Researcher: The target is sensory transduction protein regX3 from Muricomes intestini, possibly a single domain of it: MNSPREEEILTVKDIKLDLIKHEATKNGNKLDLTLKEFDLLKILLQNKGKVLSRNFLLDKIWGYEFYGETRTVDVHIRYLRKKIESSDINEKYIETIRGIGYKIE

The starting design is an 83-residue helical minibinder: SEEEEMLEDLEELVDLMAAFLSNFLKGAVSIELFEEVLEEMEQDLKEFKSKSNGENPEYEEKIKIGEKILKKMKEALERRKQQ

Modelled complex:
């Protein structure tokens, strides 16, 4: 009987990412993430506690050959935050480390 | 203050809009990705506009700049789709 693979399910607090189904939920409710937003959340959760630079994120998500500016990462962080961080309950998941990059927990 | 934080956030949005348009014009962003983000940016700007009471000239000016950039983004998208 095969065991589930490590990293098939990634979690932080009430966020759950199912890598097999390619689904994200918050408090059990489906999140409507774009493909890039899903990938961004995935890499941040795979690297909890580590500050990931904009260049690292750009390379991992858009690929080494992408010649757009790192501000593309900032755009996607903005809209990922809007989907997972409720302003009503002052919830924060993604931390900005100014001049360096982004971190979850 | 809350008003200063809103203006700073609006300024950030407008800066991101300009940068993203620039990347699209360079060919670094696909039509599909640009269209997807454009929809989110348009809604985002509408929310800032709905929160205005019309009393802060800097805030109103930044909204107008954002709307001009949004119009340019839509025009750039349409031109690319016709090619």
């Amino acid at each position: 009987m095969n065991s589930p693979r490590e990293e098939e399910i990634l979690t932080v607090k009430d966020i759950k990412l199912d890598l097999i189904k390619h689904e994200a939920t918050k408090n059990g409710n489906k999140l409507d993430l774009t493909l890039k937003e899903f990938d961004l959340l995935k890499i941040l959760l795979q690297n909890k506690g580590k500050v990931l630079s904009r260049n690292f994120l750009l390379d991992k998500i858009w690929g080494y050959e992408f010649y757009g500016e790192t501000r593309t990462v900032d755009v996607h962080i903005r809209y990922l935050r809007k989907k997972i961080e409720s302003s009503d309950i002052n919830e924060k998941y993604i931390e900005t480390i100014r001049g360096i990059g982004y971190k979850i927990e | 203050s809350e008003e200063e934080e809103m203006l700073e956030d609006l300024e950030e949005l407008v800066d991101l809009m300009a940068a993203f348009l620039s990347n699209f014009l360079k060919g670094a962003v696909s039509i599909e990705l640009f269209e997807e983000v454009l929809e989110e940016m348009e809604q985002d700007l509408k929310e800032f506009k709905s929160k205005s009471n019309g009393e802060n000239p800097e805030y109103e000016e930044k909204i107008k700049i954002g709307e001009k950039i949004l119009k340019k983004m839509k025009e750039a998208l349409e031109r690319r789709k016709q090619q």

What site does it face?

Modeller: A mostly helical surface, where the target's Val75 and Tyr79 lie among charged residues such as Arg71, Arg78 and Lys82. All structures and binding changes here are computed, not measured.

Researcher: The start is our first template. Is my colleague correct that A28R with M41V binds more poorly?

Modeller: Yes, far more poorly, by prediction. In the binder, loop residue Ala28 rests against the target's Tyr67, and Met41 on helix 2 covers the target's Val75 and Tyr79. Valine may be too short, but the candidate has no reliable placement, and either mutation could be responsible.

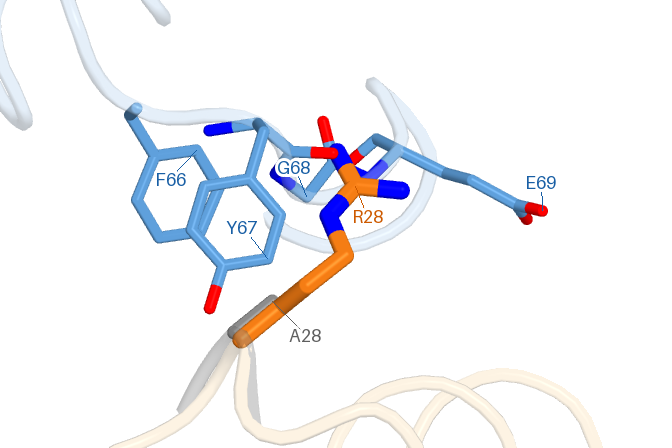
A28R is overlaid on the template's pose near target Phe66 and Tyr67, with the old side chain gray, the new orange and target residues blue. In every panel, a dashed line is a polar contact in that particular model; the text follows the consensus of the predictions, so the two can differ.

Researcher: Tell me what L16E with F20Y does to affinity.

Modeller: It sharply lowers predicted affinity. On binder helix 1, Leu16 lies against target Val75 and Arg78, while Phe20 grazes target Thr72 and Val75. No convincing complex emerges, perhaps because burying glutamate beside valine is costly.

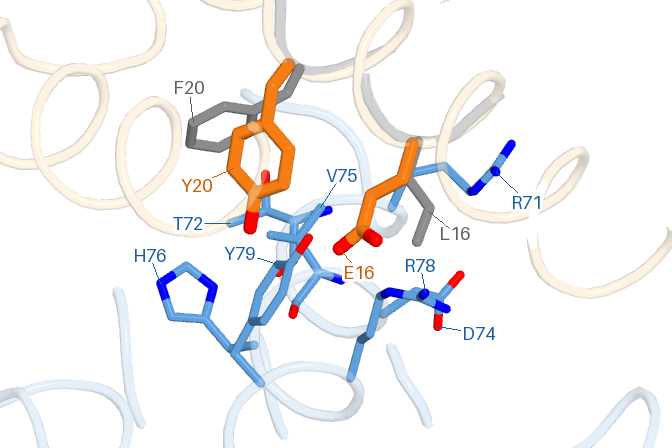
L16E and F20Y are overlaid on the template's pose near target Thr72, Val75 and Arg78.

Researcher: Is L13I with L16R likely to gain or lose affinity?

Modeller: Likely to lose a great deal. Binder Leu13 only skims target Arg78 and Tyr79, and the candidate's placement is uncertain. Both charges at binder position 16 fare badly, suggesting a hydrophobic requirement, though neither appears alone.

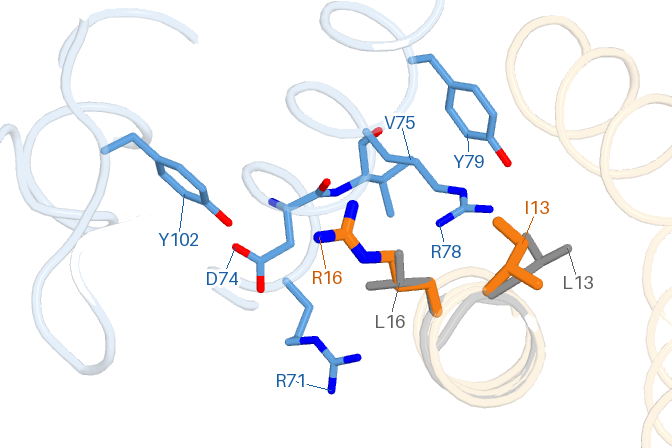
L13I and L16R are overlaid on the template's pose near target Val75, Arg78 and Tyr79.

Researcher: True or false: N23I with E40M binds about as well as the template?

Modeller: False; it is predicted to bind better and becomes the template. Binder Met40 keeps glutamate's packing on target Tyr79, giving up a salt bridge to Lys83 but removing a negative charge near Glu37. Binder Ile23 still touches target Glu69, without asparagine's hydrogen bonds to that residue's backbone and Thr72. The binder's loop also releases target Tyr67. Reduced repulsion may outweigh these losses, but neither mutation is isolated.

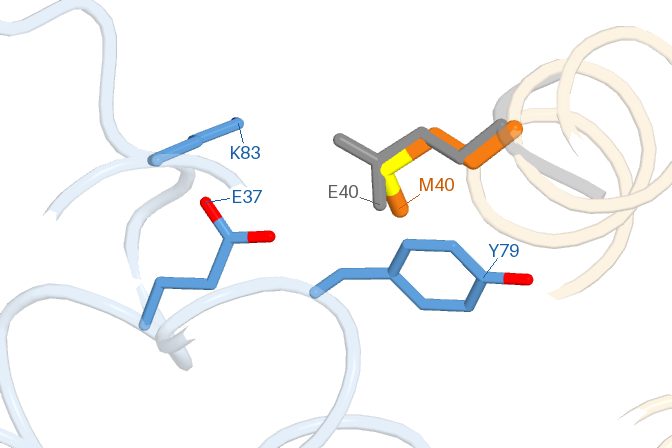
E40M is shown with target Glu37, Tyr79 and Lys83.

Researcher: L13F with M40R: keep or toss?

Modeller: Toss; modelled binding is much worse. Binder Phe13 gains packing on target Arg78, but binder Asp9 and Glu12 lose their salt bridges to it. Binder Arg40 pairs with target Glu37 yet sits near Lys83. With opposite charges flanking this position, a neutral residue may suit it best.

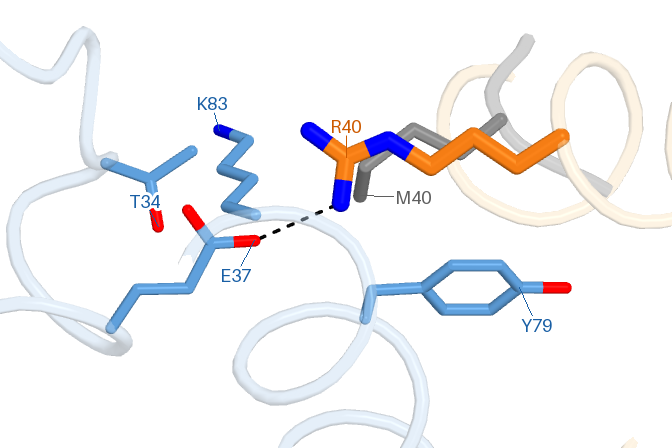
M40R is shown with target Glu37, Tyr79 and Lys83.

Researcher: Does E12D with E47W hurt binding?

Modeller: Yes, it is expected to. On binder helix 1, the shorter Asp12 hardly reaches target Arg78, losing the salt bridge. On helix 2, Trp47 gives up the bridge to target Lys82 and finds no lasting contact.

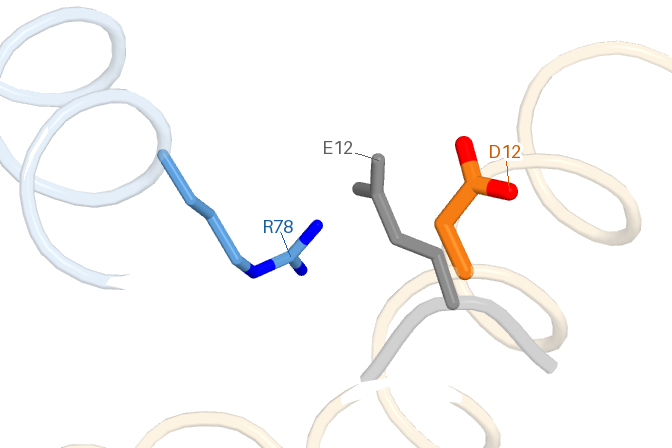
E12D is shown with target Arg78.

Researcher: My colleague expects F20N with M40E to weaken binding. Do you agree?

Modeller: Yes, the predicted loss is large. In this template, binder Phe20 rests on target Thr72 and Val75, and binder Met40 on target Tyr79. The candidate cannot be placed reliably, plausibly because it sheds hydrophobic surface and returns an acid beside target Glu37.

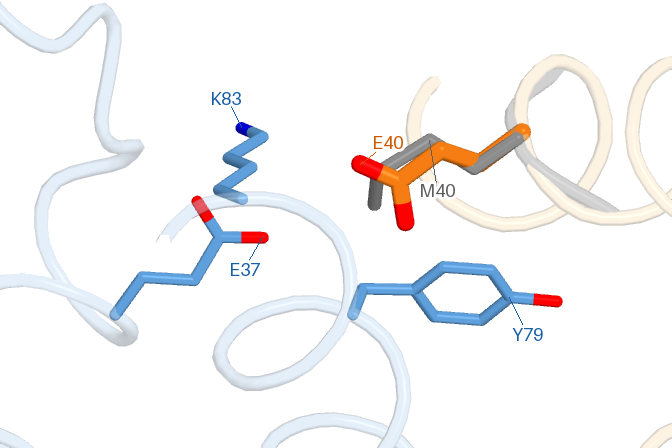
M40E is overlaid on the template's pose near target Glu37, Tyr79 and Lys83.

Researcher: What does D15L with V37A do to affinity?

Modeller: It greatly lowers computed affinity. Binder Asp15 pairs with target Arg71, and binder Val37 meets target Val75. Leucine cannot form that salt bridge and alanine offers less packing, though the new contacts are uncertain.

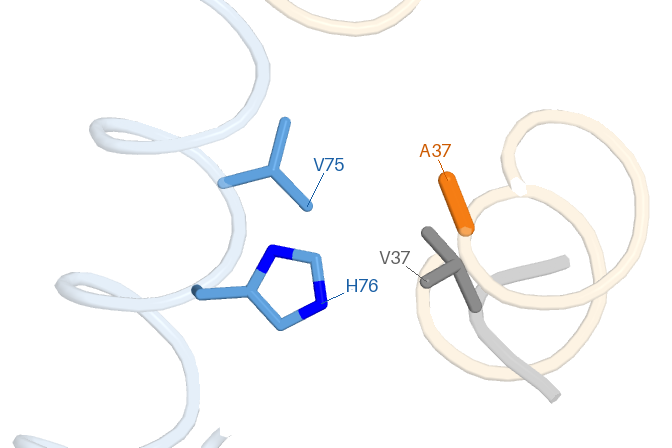
V37A is shown with target Val75 and His76.

Researcher: Should I expect a gain or a loss from I23L with K26A?

Modeller: Expect a large loss. Late in binder helix 1, Leu23 keeps contact with target Glu69 and adds Arg71, but Ala26 loses lysine's salt bridge to target Glu69. Binder Glu36 also leaves target Thr34. The extra packing apparently cannot compensate.

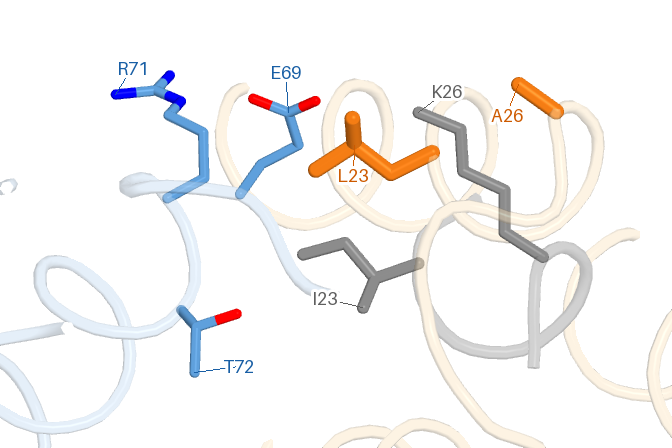
I23L and K26A are shown with target Glu69, Arg71 and Thr72.

Researcher: E36G with V37D leaves binding about equal. True or false?

Modeller: False; predicted binding is far worse. Binder Gly36 loses contact with target Thr34 and may loosen helix 2. Binder Asp37 gains a hydrogen bond to target Thr72 but puts charge against nonpolar Val75. Binder Leu16 and Phe20 lose some packing too.

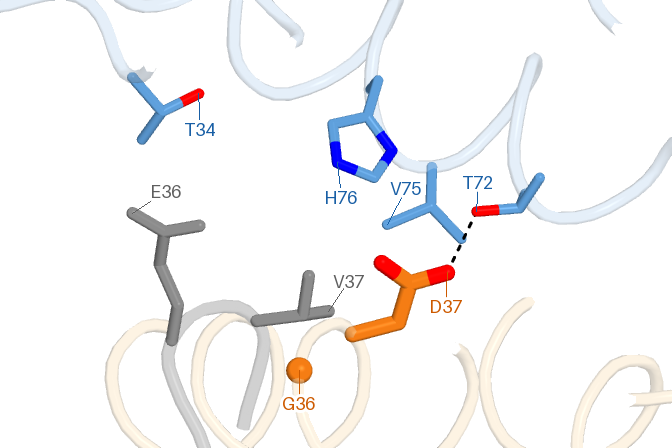
E36G and V37D are shown with target Thr34, Thr72 and Val75.

Researcher: Would you keep or toss D15N with D44G?

Modeller: Toss; computed binding falls steeply. Binder Asp44 forms salt bridges with target Arg78 and Lys82 and a hydrogen bond with Tyr79, all beyond glycine. Binder Asn15 also lacks the charge that pairs with target Arg71. No dependable bound arrangement results.

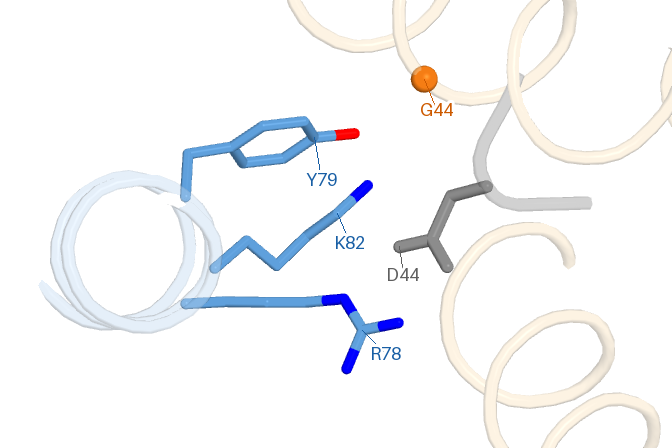
D44G is shown with target Arg78, Tyr79 and Lys82.

Researcher: Is A28L with D44L harmful to binding?

Modeller: Yes, severely, in the prediction. Binder Ala28 touches target Glu69 in this template, and the candidate's contacts are unresolved. Leucine suits helices better than glycine, so both setbacks at binder position 44 may reflect losing aspartate's polar network, although each includes another mutation.

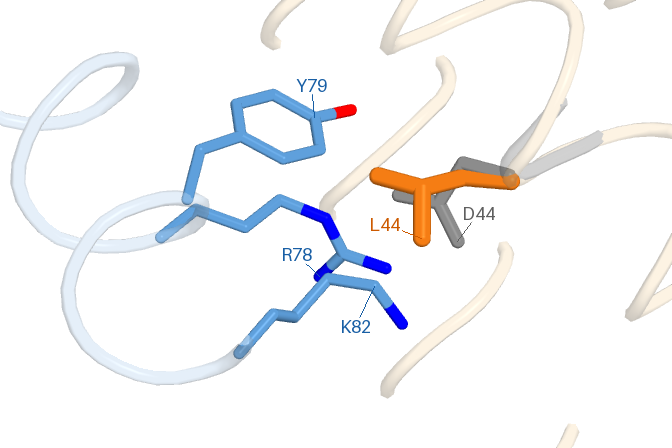
D44L is overlaid on the template's pose near target Arg78, Tyr79 and Lys82.

Researcher: My colleague thinks L33E with E36Q binds more poorly. Your opinion?

Modeller: No, it is predicted to bind far more strongly and becomes the template. On binder helix 2, Leu33 merely brushes target Trp62 and His76. Glutamate hydrogen-bonds to both and packs against them and target Lys36, while binder Gln36 eases away from target Thr34. A carboxylate suits those ring NH donors, making it the likelier cause, though the mutations come together.

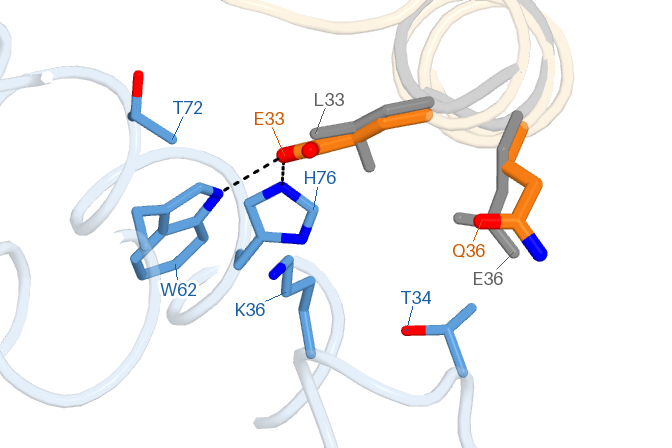
L33E and E36Q are shown with target Thr34, Lys36, Trp62 and His76.

Researcher: How does E5A with R80K affect affinity?

Modeller: Predicted affinity is about unchanged, so the template stays. Neither binder position, on helices 1 and 3 respectively, holds a target contact before or after.

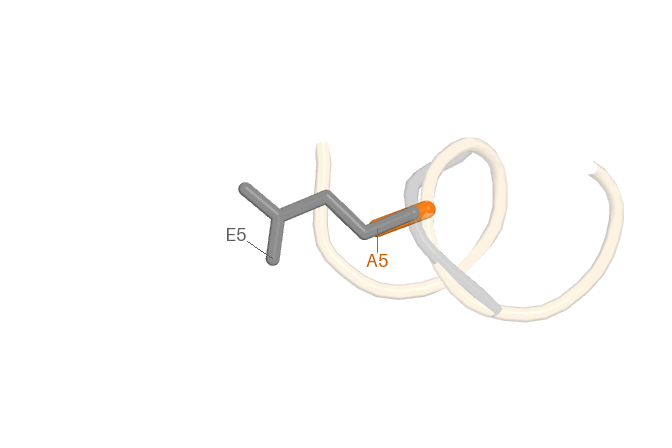
E5A is shown with no target residue close enough to draw.

Researcher: Assess E33K with E47L: gain or loss?

Modeller: Likely a large loss. Binder Lys33 forfeits the hydrogen bonds to target Trp62 and His76 and only grazes the similarly charged Lys36. Binder Leu47 also drops the salt bridge to target Lys82.

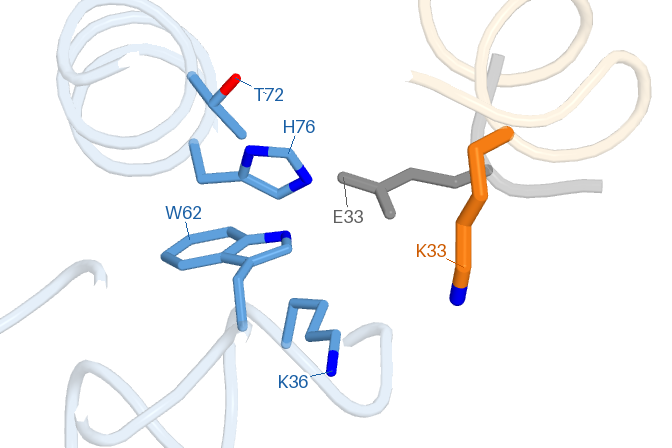
E33K is shown with target Lys36, Trp62 and His76.

Researcher: Claim: F20L with V37T matches the template's binding. True?

Modeller: False; it is modelled as much weaker. Binder Phe20 and Val37 both press against target Val75. The smaller leucine loses steady contact, and the more polar threonine only skims target Val75 and Tyr79, probably leaving that patch poorly covered.

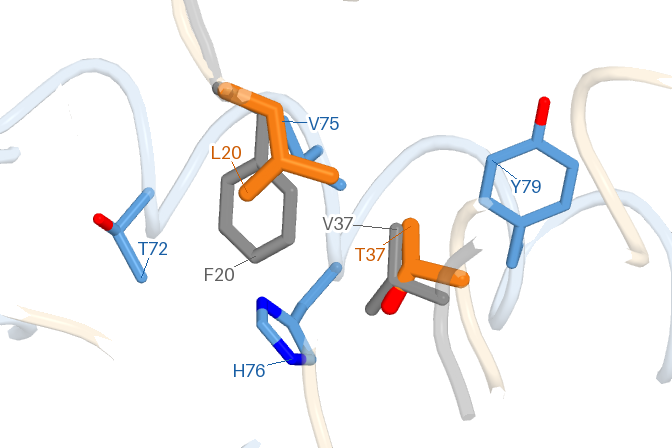
F20L and V37T are shown with target Val75 and Tyr79.

Researcher: V37M with E47M: keep or toss?

Modeller: Toss; predicted binding worsens greatly. Binder Met37 reaches beyond target Val75 to His76 and Tyr79, but binder Glu33 loses its packing on that histidine, possibly through crowding. Binder Met47 cannot keep the salt bridge to target Lys82.

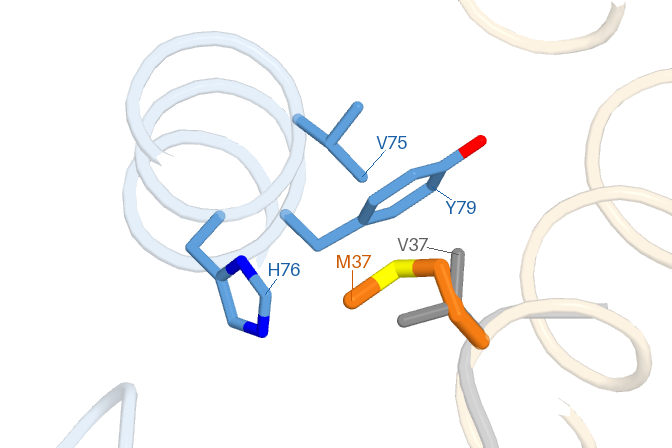
V37M is shown with target Val75, His76 and Tyr79.

Researcher: Which design is best overall?

Modeller: The one carrying N23I, L33E, E36Q and E40M, predicted to bind far better than the start through a confidently modelled interface: SEEEEMLEDLEELVDLMAAFLSIFLKGAVSIEEFEQVLEMMEQDLKEFKSKSNGENPEYEEKIKIGEKILKKMKEALERRKQQ

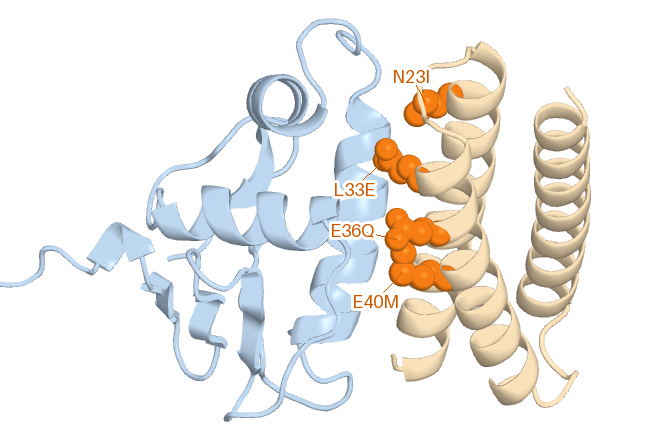
The final complex shows the target in pale blue and the binder in pale orange, with side chains that differ from the start as orange spheres.

Researcher: What does this target want from a binder?

Modeller: The predictions favor a hydrophobic center with a matched polar rim, though paired mutations make each position's role an inference. Binder Leu16, Phe20, Val37, Met40 and Met41 cover the target's Val75 and Tyr79, while binder Ile23 rests against target Glu69 and Arg71.

Around them, the predictions favor acids at binder positions 9, 12, 44 and 47 facing target Arg78 and Lys82, glutamate at 33 for target Trp62 and His76, and lysine at 26 for target Glu69. They disfavor charges at binder positions 16, 37 and 40, smaller residues at 20, resizing Val37, and trading the rim's salt bridges for hydrophobic bulk.